The target is a 3D domain-containing protein from Clostridium beijerinckii.

Target sequence: MTKKKEAEEKEQEKSVTPEWKDFILTFYTSLDSENSSAGPVTCQNKPLTPGGVANNVIPLNTQIYLDGYGQVTVNDKGSDKYFGVDNRLDVFVQREPGEDDHDYFRRVNSYGVQRVRGYIVK

Starting minibinder sequence: NREDVDEEEFRRAIRELAELAPELPDDDPDYLIYENFLIRLDRNGGRPDPIAMGYILELIERLEERRRR

A model of the two together, with the target as the first chain:
Amino acid sequence: MTKKKEAEEKEQEKSVTPEWKDFILTFYTSLDSENSSAGPVTCQNKPLTPGGVANNVIPLNTQIYLDGYGQVTVNDKGSDKYFGVDNRLDVFVQREPGEDDHDYFRRVNSYGVQRVRGYIVK
Amino acid sequence: NREDVDEEEFRRAIRELAELAPELPDDDPDYLIYENFLIRLDRNGGRPDPIAMGYILELIERLEERRRR
């Protein structure tokens, strides 16, 4: 195995295809029980919206494509304990019309941790 | 001013869940649910919450049923 051949293959992949990596997804709601004392808002004090994710090290406003989920935008932060790494994303899930608090919490929490492939959109 | 869930009962339920769920394989759907739930608790500072309490009890019951089989 030669390092030169491996490096050339790596460079070609970057120039033609995105750099896929593994992401660990968790899911949160707009319920008071899941949000800070600031309420159901992002770290920039904006409304929680579908397509938003929390991560503490990926720059805010970075767009990420997640296989099976589509494109998301880093617009929030979570605890450093879980989100101080670059491969954990806390995904906001919007309440469905007419969904009460119990059904909302149950639905979203029952997704569980998901492991998906994705890439940072350039 | 809500006092729907006793703090000691809430913490006891969490401990009971924590004794049951780690017995599951890392890729078990119920373990993955438990893992997500731990992050929810961290996000709210572990405050007693009736919605979370109800969910914990449902999950405990399901895990205990699986254990008995």

All structures and outcomes described here are computed, and none has been confirmed by experiment.

Swapped into the starting design, L32Y+F37H+R40Q+A52V greatly impairs predicted binding. In binder helix 2, Q40 trades arginine's salt bridges to target E34 and D90 for a hydrogen bond to D90, and H37 only grazes target F105, against which phenylalanine rested. Y32 keeps leucine's contacts, and V52 in helix 3 reaches target F105. Lost aromatic packing or charge pairing may be responsible, but the mutant does not separate them.

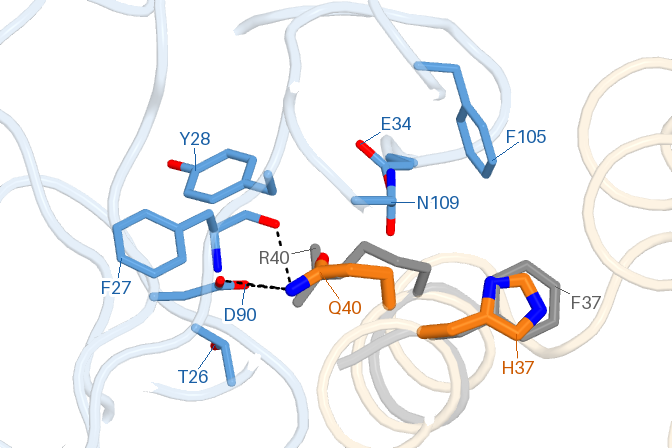
Binder substitutions R40Q and F37H near target E34, D90 and F105, with old side chains gray, new ones orange and target residues blue. In every panel, a dashed line is a polar contact in that particular model; the description keeps to bonds found in a majority of the models.

If I39M is introduced, predicted binding is essentially unchanged. Methionine still lies against target T26 and Y82 but leaves F83, suggesting that this largely hydrophobic patch accepts some variation in shape. The starting sequence remains the working design.

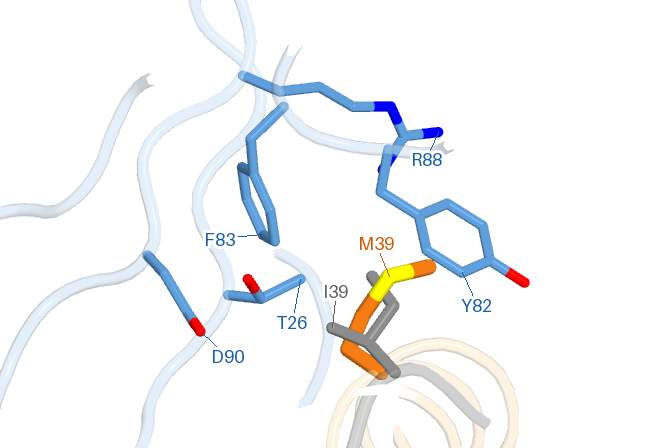
I39M beside target T26, Y82 and F83.

The E35D+R47Q mutant is expected to bind less tightly than the working design. The shorter D35 in helix 2 still meets target V113, while loop residue Q47 gives up only arginine's marginal contact with target S33. These small differences do not explain the decline.

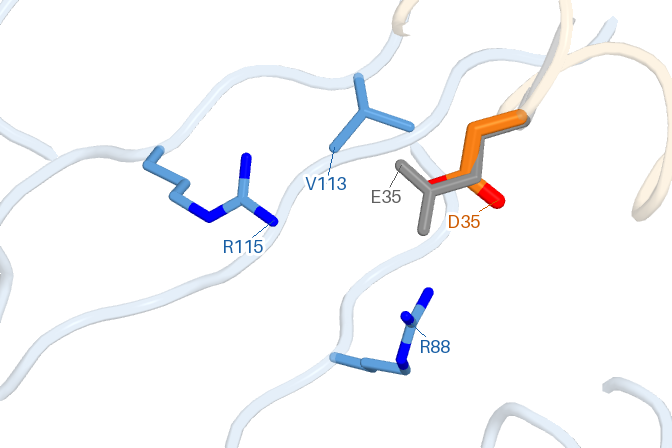
E35D near target R88, V113 and R115.

Placed in the working design, L32F+E35Q+I39V+R43Y weakens modelled binding. Binder F32 and Q35 preserve their predecessors' contacts, and V39 withdraws from target T26. The largest change is at binder position 43 in helix 2, where uncharged tyrosine cannot reproduce arginine's salt bridges to target D76 and D90 and also loses its hydrogen bond to the target E34 backbone. This is a plausible, though unisolated, cause.

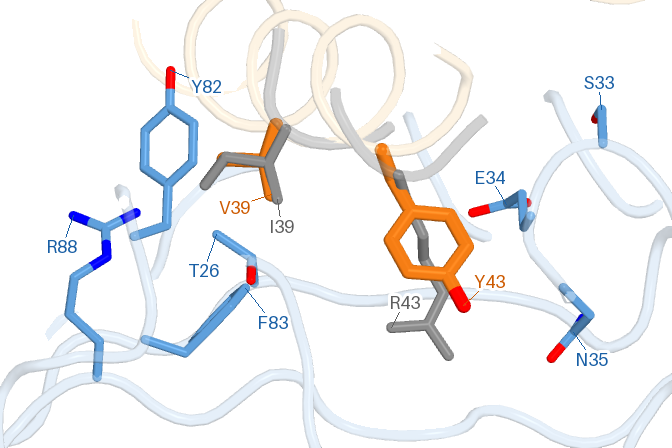
R43Y and I39V near target E34, N35, Y82 and F83.

With N44A+G54R, the prediction is improved binding. In helix 2, A44 settles against target E34, whereas asparagine only brushed target S33. In helix 3, R54 reaches target H102 from a position that had no stable contact, although it also approaches the like-charged target R106. The added packing may help, as may replacing glycine within a helix. Both substitutions enter the working design.

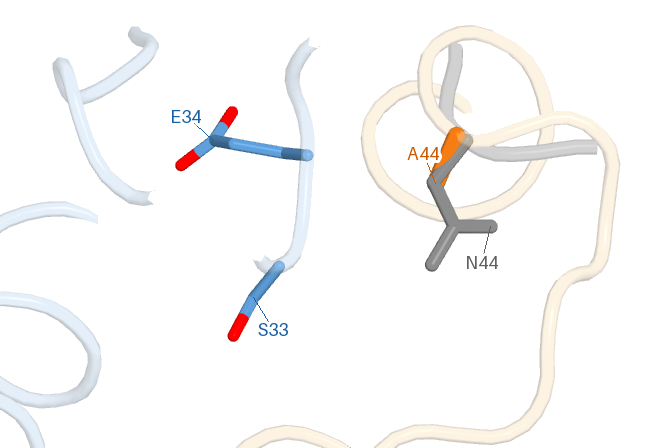
N44A beside target S33 and E34.

The L38F+A44Y+Y55N+E58W mutant is predicted to bind far less tightly. Binder Y44 gains backbone hydrogen bonds to target E34 and N35, while F38 loses leucine's faint contact with target Y82. In helix 3, N55 hydrogen-bonds to target R106 but leaves N109, and W58 replaces the salt bridge to target R106 with packing alone. Losing an aromatic ring and a charge pair there may outweigh the gains.

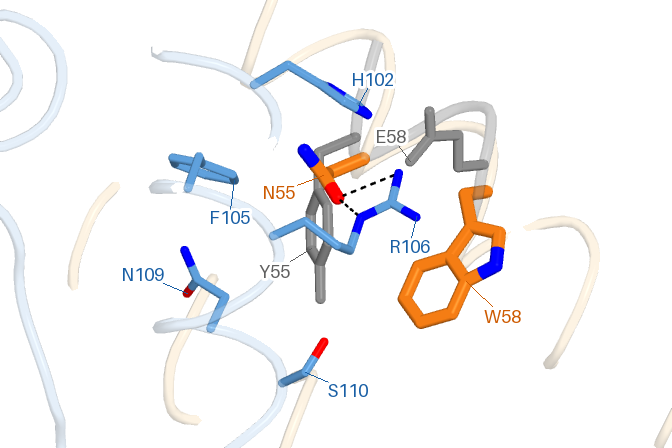
Y55N and E58W near target F105, R106 and N109.

Introduced alone, R40N leaves predicted binding about the same. Asparagine loses the salt bridges to target E34 and D90, but keeps the hydrogen bond to the target F27 backbone and adds others to target E34 and N109. A suitably placed neutral polar group can apparently substitute for the charge. The working design retains R40.

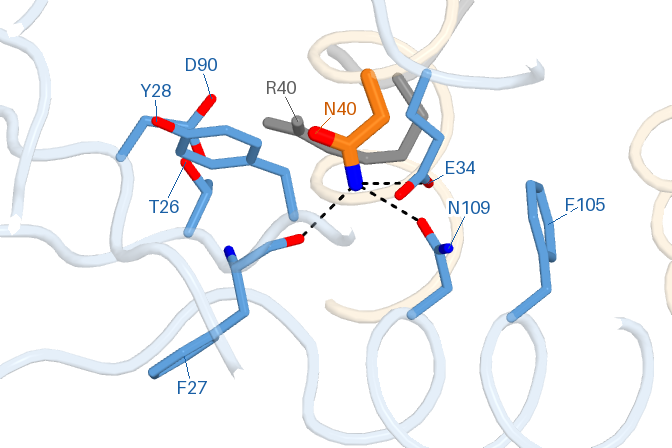
R40N among target F27, E34, D90 and N109.

If I39S+R40N+R43D+Y55M is introduced, the computed result is severe impairment. Binder N40 behaves as it did alone. S39 retains only target Y82, and M55 leaves target R106. D43 hydrogen-bonds to target S79, but abandons the salt bridge to D76 and brings negative charge near target D90. Charge reversal in this acidic region, together with reduced hydrophobic packing, probably contributes.

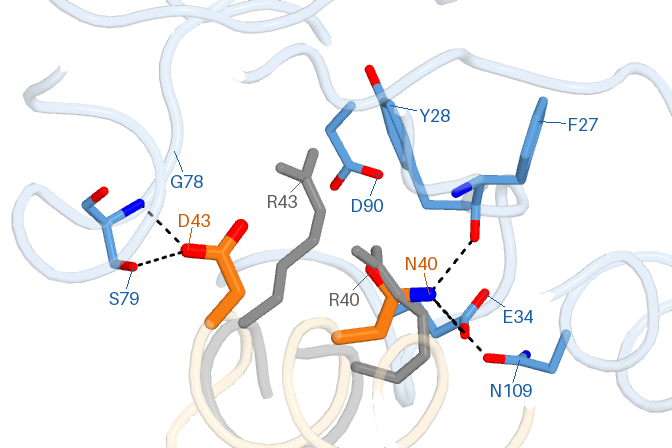
R40N and R43D near target E34, S79 and D90.

The I51P mutant is expected to bind much more weakly. Isoleucine, near the start of binder helix 3, rests on target D101, H102 and F105, whereas proline loses H102. Its compact ring probably covers this target helix less well and may also constrain the binder backbone unfavorably.

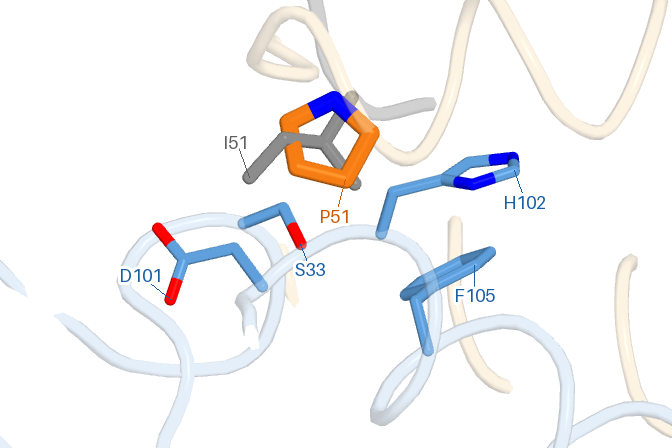
I51P against target D101, H102 and F105.

Swapped into the working design, I39V+D49T+R54A+Y55F does not appreciably alter predicted binding. Binder V39 and F55 keep the existing contacts. Loop residue T49 loses aspartate's hydrogen bond to target S33, and A54 largely withdraws from target H102 while removing the positive charge near R106. Gains and losses could be cancelling, and none of these substitutions is retained at this point.

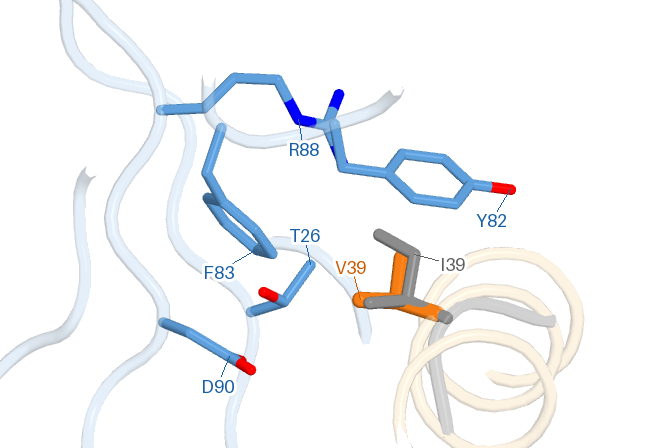
I39V beside target T26, Y82 and F83.

If Y55F is introduced alone, modelled binding improves. Phenylalanine covers target F105, R106 and N109 just as tyrosine does, and a hydrogen bond involving the backbone appears between binder F37 and target N109. The tyrosine hydroxyl has no steady target partner in the working design, so removing it may spare the cost of burying a polar group while preserving the ring. F55 is carried forward.

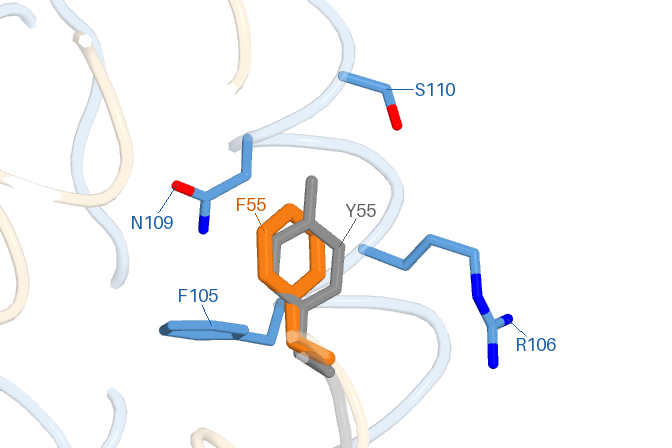
Y55F against target F105, R106 and N109.

The N36D+R40K+D42T+F55L mutant is predicted to bind far less tightly. Along binder helix 2, D36 loses the hydrogen bond to target N109, K40 fails to form the salt bridges to target E34 and D90, and T42 loses the hydrogen bond to target S79. L55 also leaves target N109. Each looks conservative, yet together they thin the polar network, suggesting that side-chain geometry matters as well as chemical class.

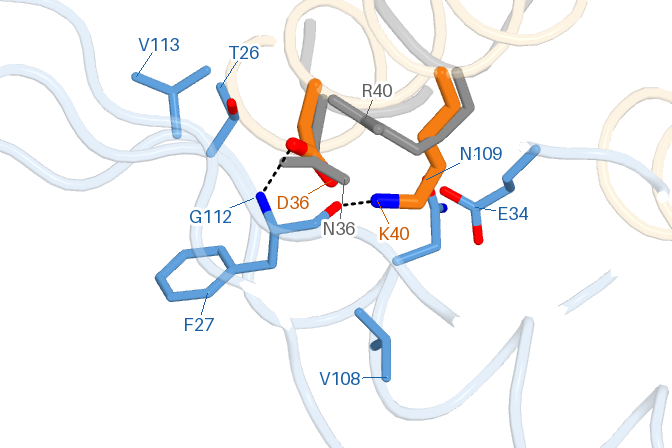
R40K and N36D near target F27, E34 and N109.

Added to the working design, P22G+I39V+P50L+A52I strengthens predicted binding. In helix 3, I52 packs against target S33 and F105, where alanine scarcely reached F105. Binder L50 remains marginal at target H102, V39 keeps target Y82 and F83 but leaves T26, and position 22 in helix 1 stays off the interface. The extra hydrophobic bulk at position 52 is a plausible source of the gain, but is not tested alone. All four substitutions are kept.

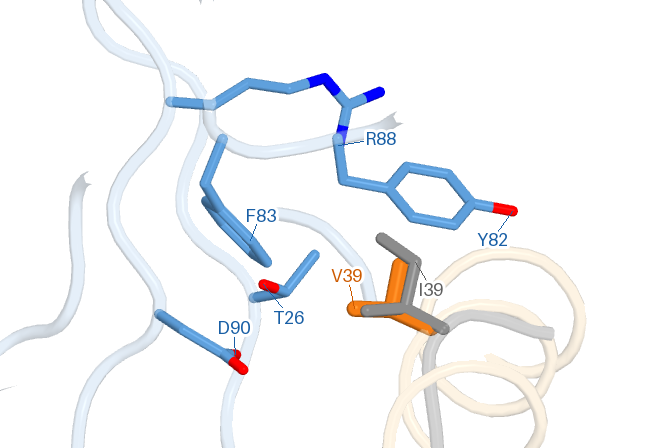
I39V near target T26, Y82 and F83.

With L32Y, the prediction is no real change. Like leucine, tyrosine lies on target G112 and V113 and makes a backbone-to-backbone hydrogen bond with V113. Since that bond needs no particular side chain, the tolerance is understandable. The working design keeps L32.

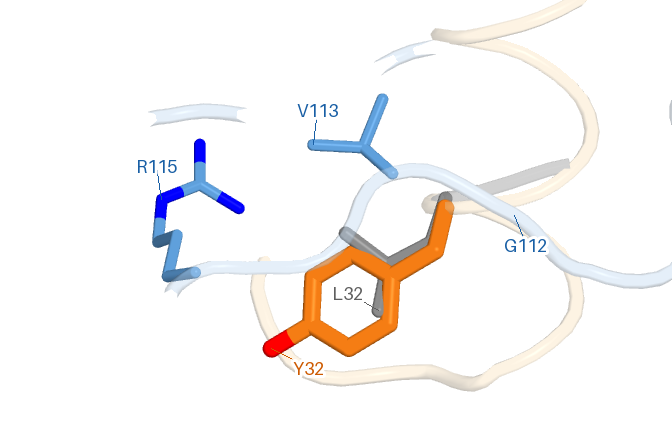
L32Y beside target G112 and V113.

The R2F+N36E mutant is expected to bind less tightly. Binder F2, in the N-terminal loop, loses only a glancing contact with target D32. E36 keeps the hydrogen bond to the target F27 backbone, but loses that to N109 and places a carboxylate near target D90. Repulsion and the missing bond may both count against it.

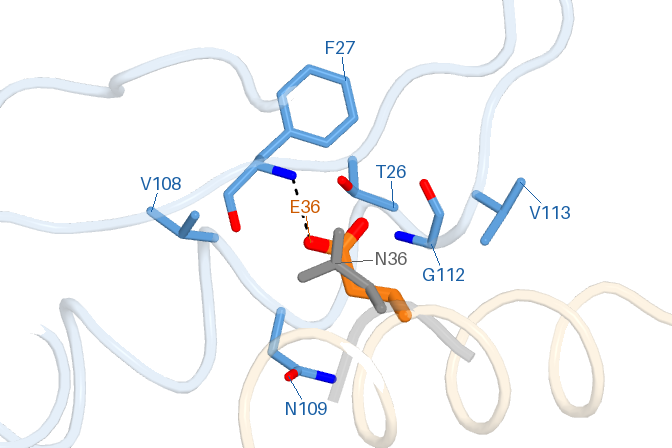
N36E among target T26, F27, N109 and G112.

Swapped into the working design, D49E+E58I sharply reduces predicted binding. The longer E49 still touches target S33 but no longer hydrogen-bonds to it, and I58 can only pack against target R106, which glutamate paired with by charge. Binder F37 also loses its contacts with target F105 and N109. Both lost polar interactions may help hold helix 3 in place.

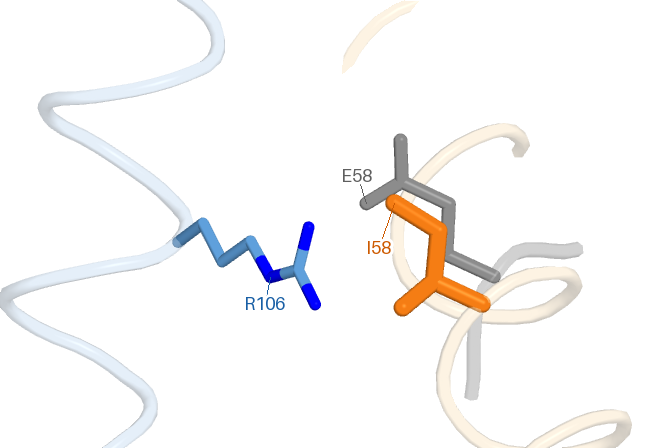
E58I beside target R106.

If N36H+R40Y+L50F+E58A is introduced, modelled binding deteriorates greatly. Binder H36 loses the hydrogen bond to target N109. Y40 hydrogen-bonds to target S33, forfeiting the F27 backbone bond and the salt bridges to E34 and D90. Neither F50 nor A58 holds a stable target contact, so the pairing with target R106 disappears as well. These losses probably accumulate, although their shares are unknown.

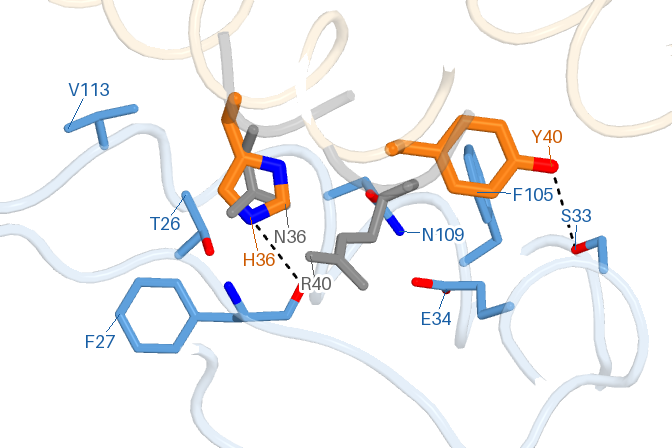
R40Y and N36H near target F27, S33, E34 and N109.

The L32I+V39W mutant is predicted to bind far more weakly. Binder I32 preserves leucine's contacts, while W39 extends beyond target Y82 and F83 to T26 and R88. Despite this wider reach, binder I33 and F37 lose their interactions with target N109. Tryptophan may be too bulky to let helix 2 sit as before, though a contribution from I32 cannot be excluded.

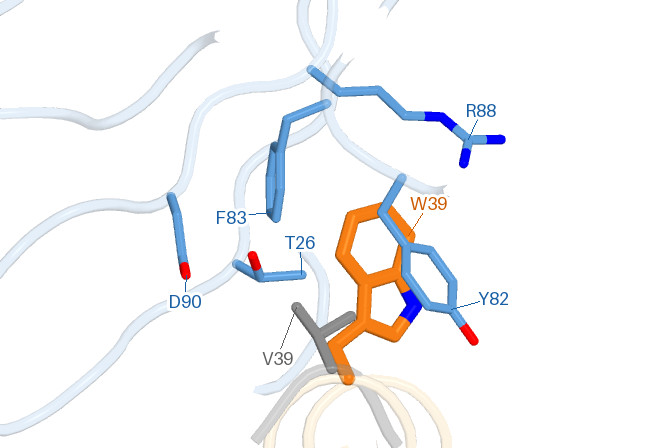
V39W among target T26, Y82, F83 and R88.

The best design overall carries P22G+I39V+N44A+P50L+A52I+G54R+Y55F. Its predicted binding is far better than that of the starting design, and its interface is modelled with confidence.

Final sequence: NREDVDEEEFRRAIRELAELAGELPDDDPDYLIYENFLVRLDRAGGRPDLIIMRFILELIERLEERRRR

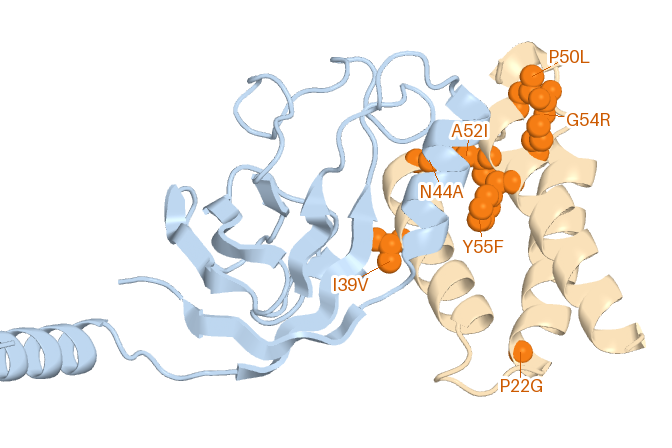
The final complex, with the target pale blue, the binder pale orange and side chains that differ from the start as orange spheres.

The predictions favor a binder that covers the target helix around F105 with hydrophobic side chains: F37, I51, I52 and F55. The evidence is most direct for isoleucine over proline at position 51 and phenylalanine over tyrosine at position 55. Against target Y82 and F83, binder position 39 suits a moderate hydrophobic residue such as valine, isoleucine or methionine, whereas serine and tryptophan appear only in much poorer mutants. Binder position 32 accepts leucine or tyrosine while its backbone pairs with target V113.

Around this packing, the predictions favor precisely placed polar groups. Binder N36 links the target F27 backbone to N109, position 40 takes arginine or asparagine, and R43 complements the acidic surface at target E34 and D76. Binder D42 and D49 hydrogen-bond to target S79 and S33, and E58 pairs with target R106. Support for most of these comes from combined substitutions and is therefore less certain. On that evidence, designs should avoid acidic residues at binder positions 36 and 43, near target D90, loss of the negative charge at position 58, and added bulk that gains contacts at the expense of existing hydrogen bonds.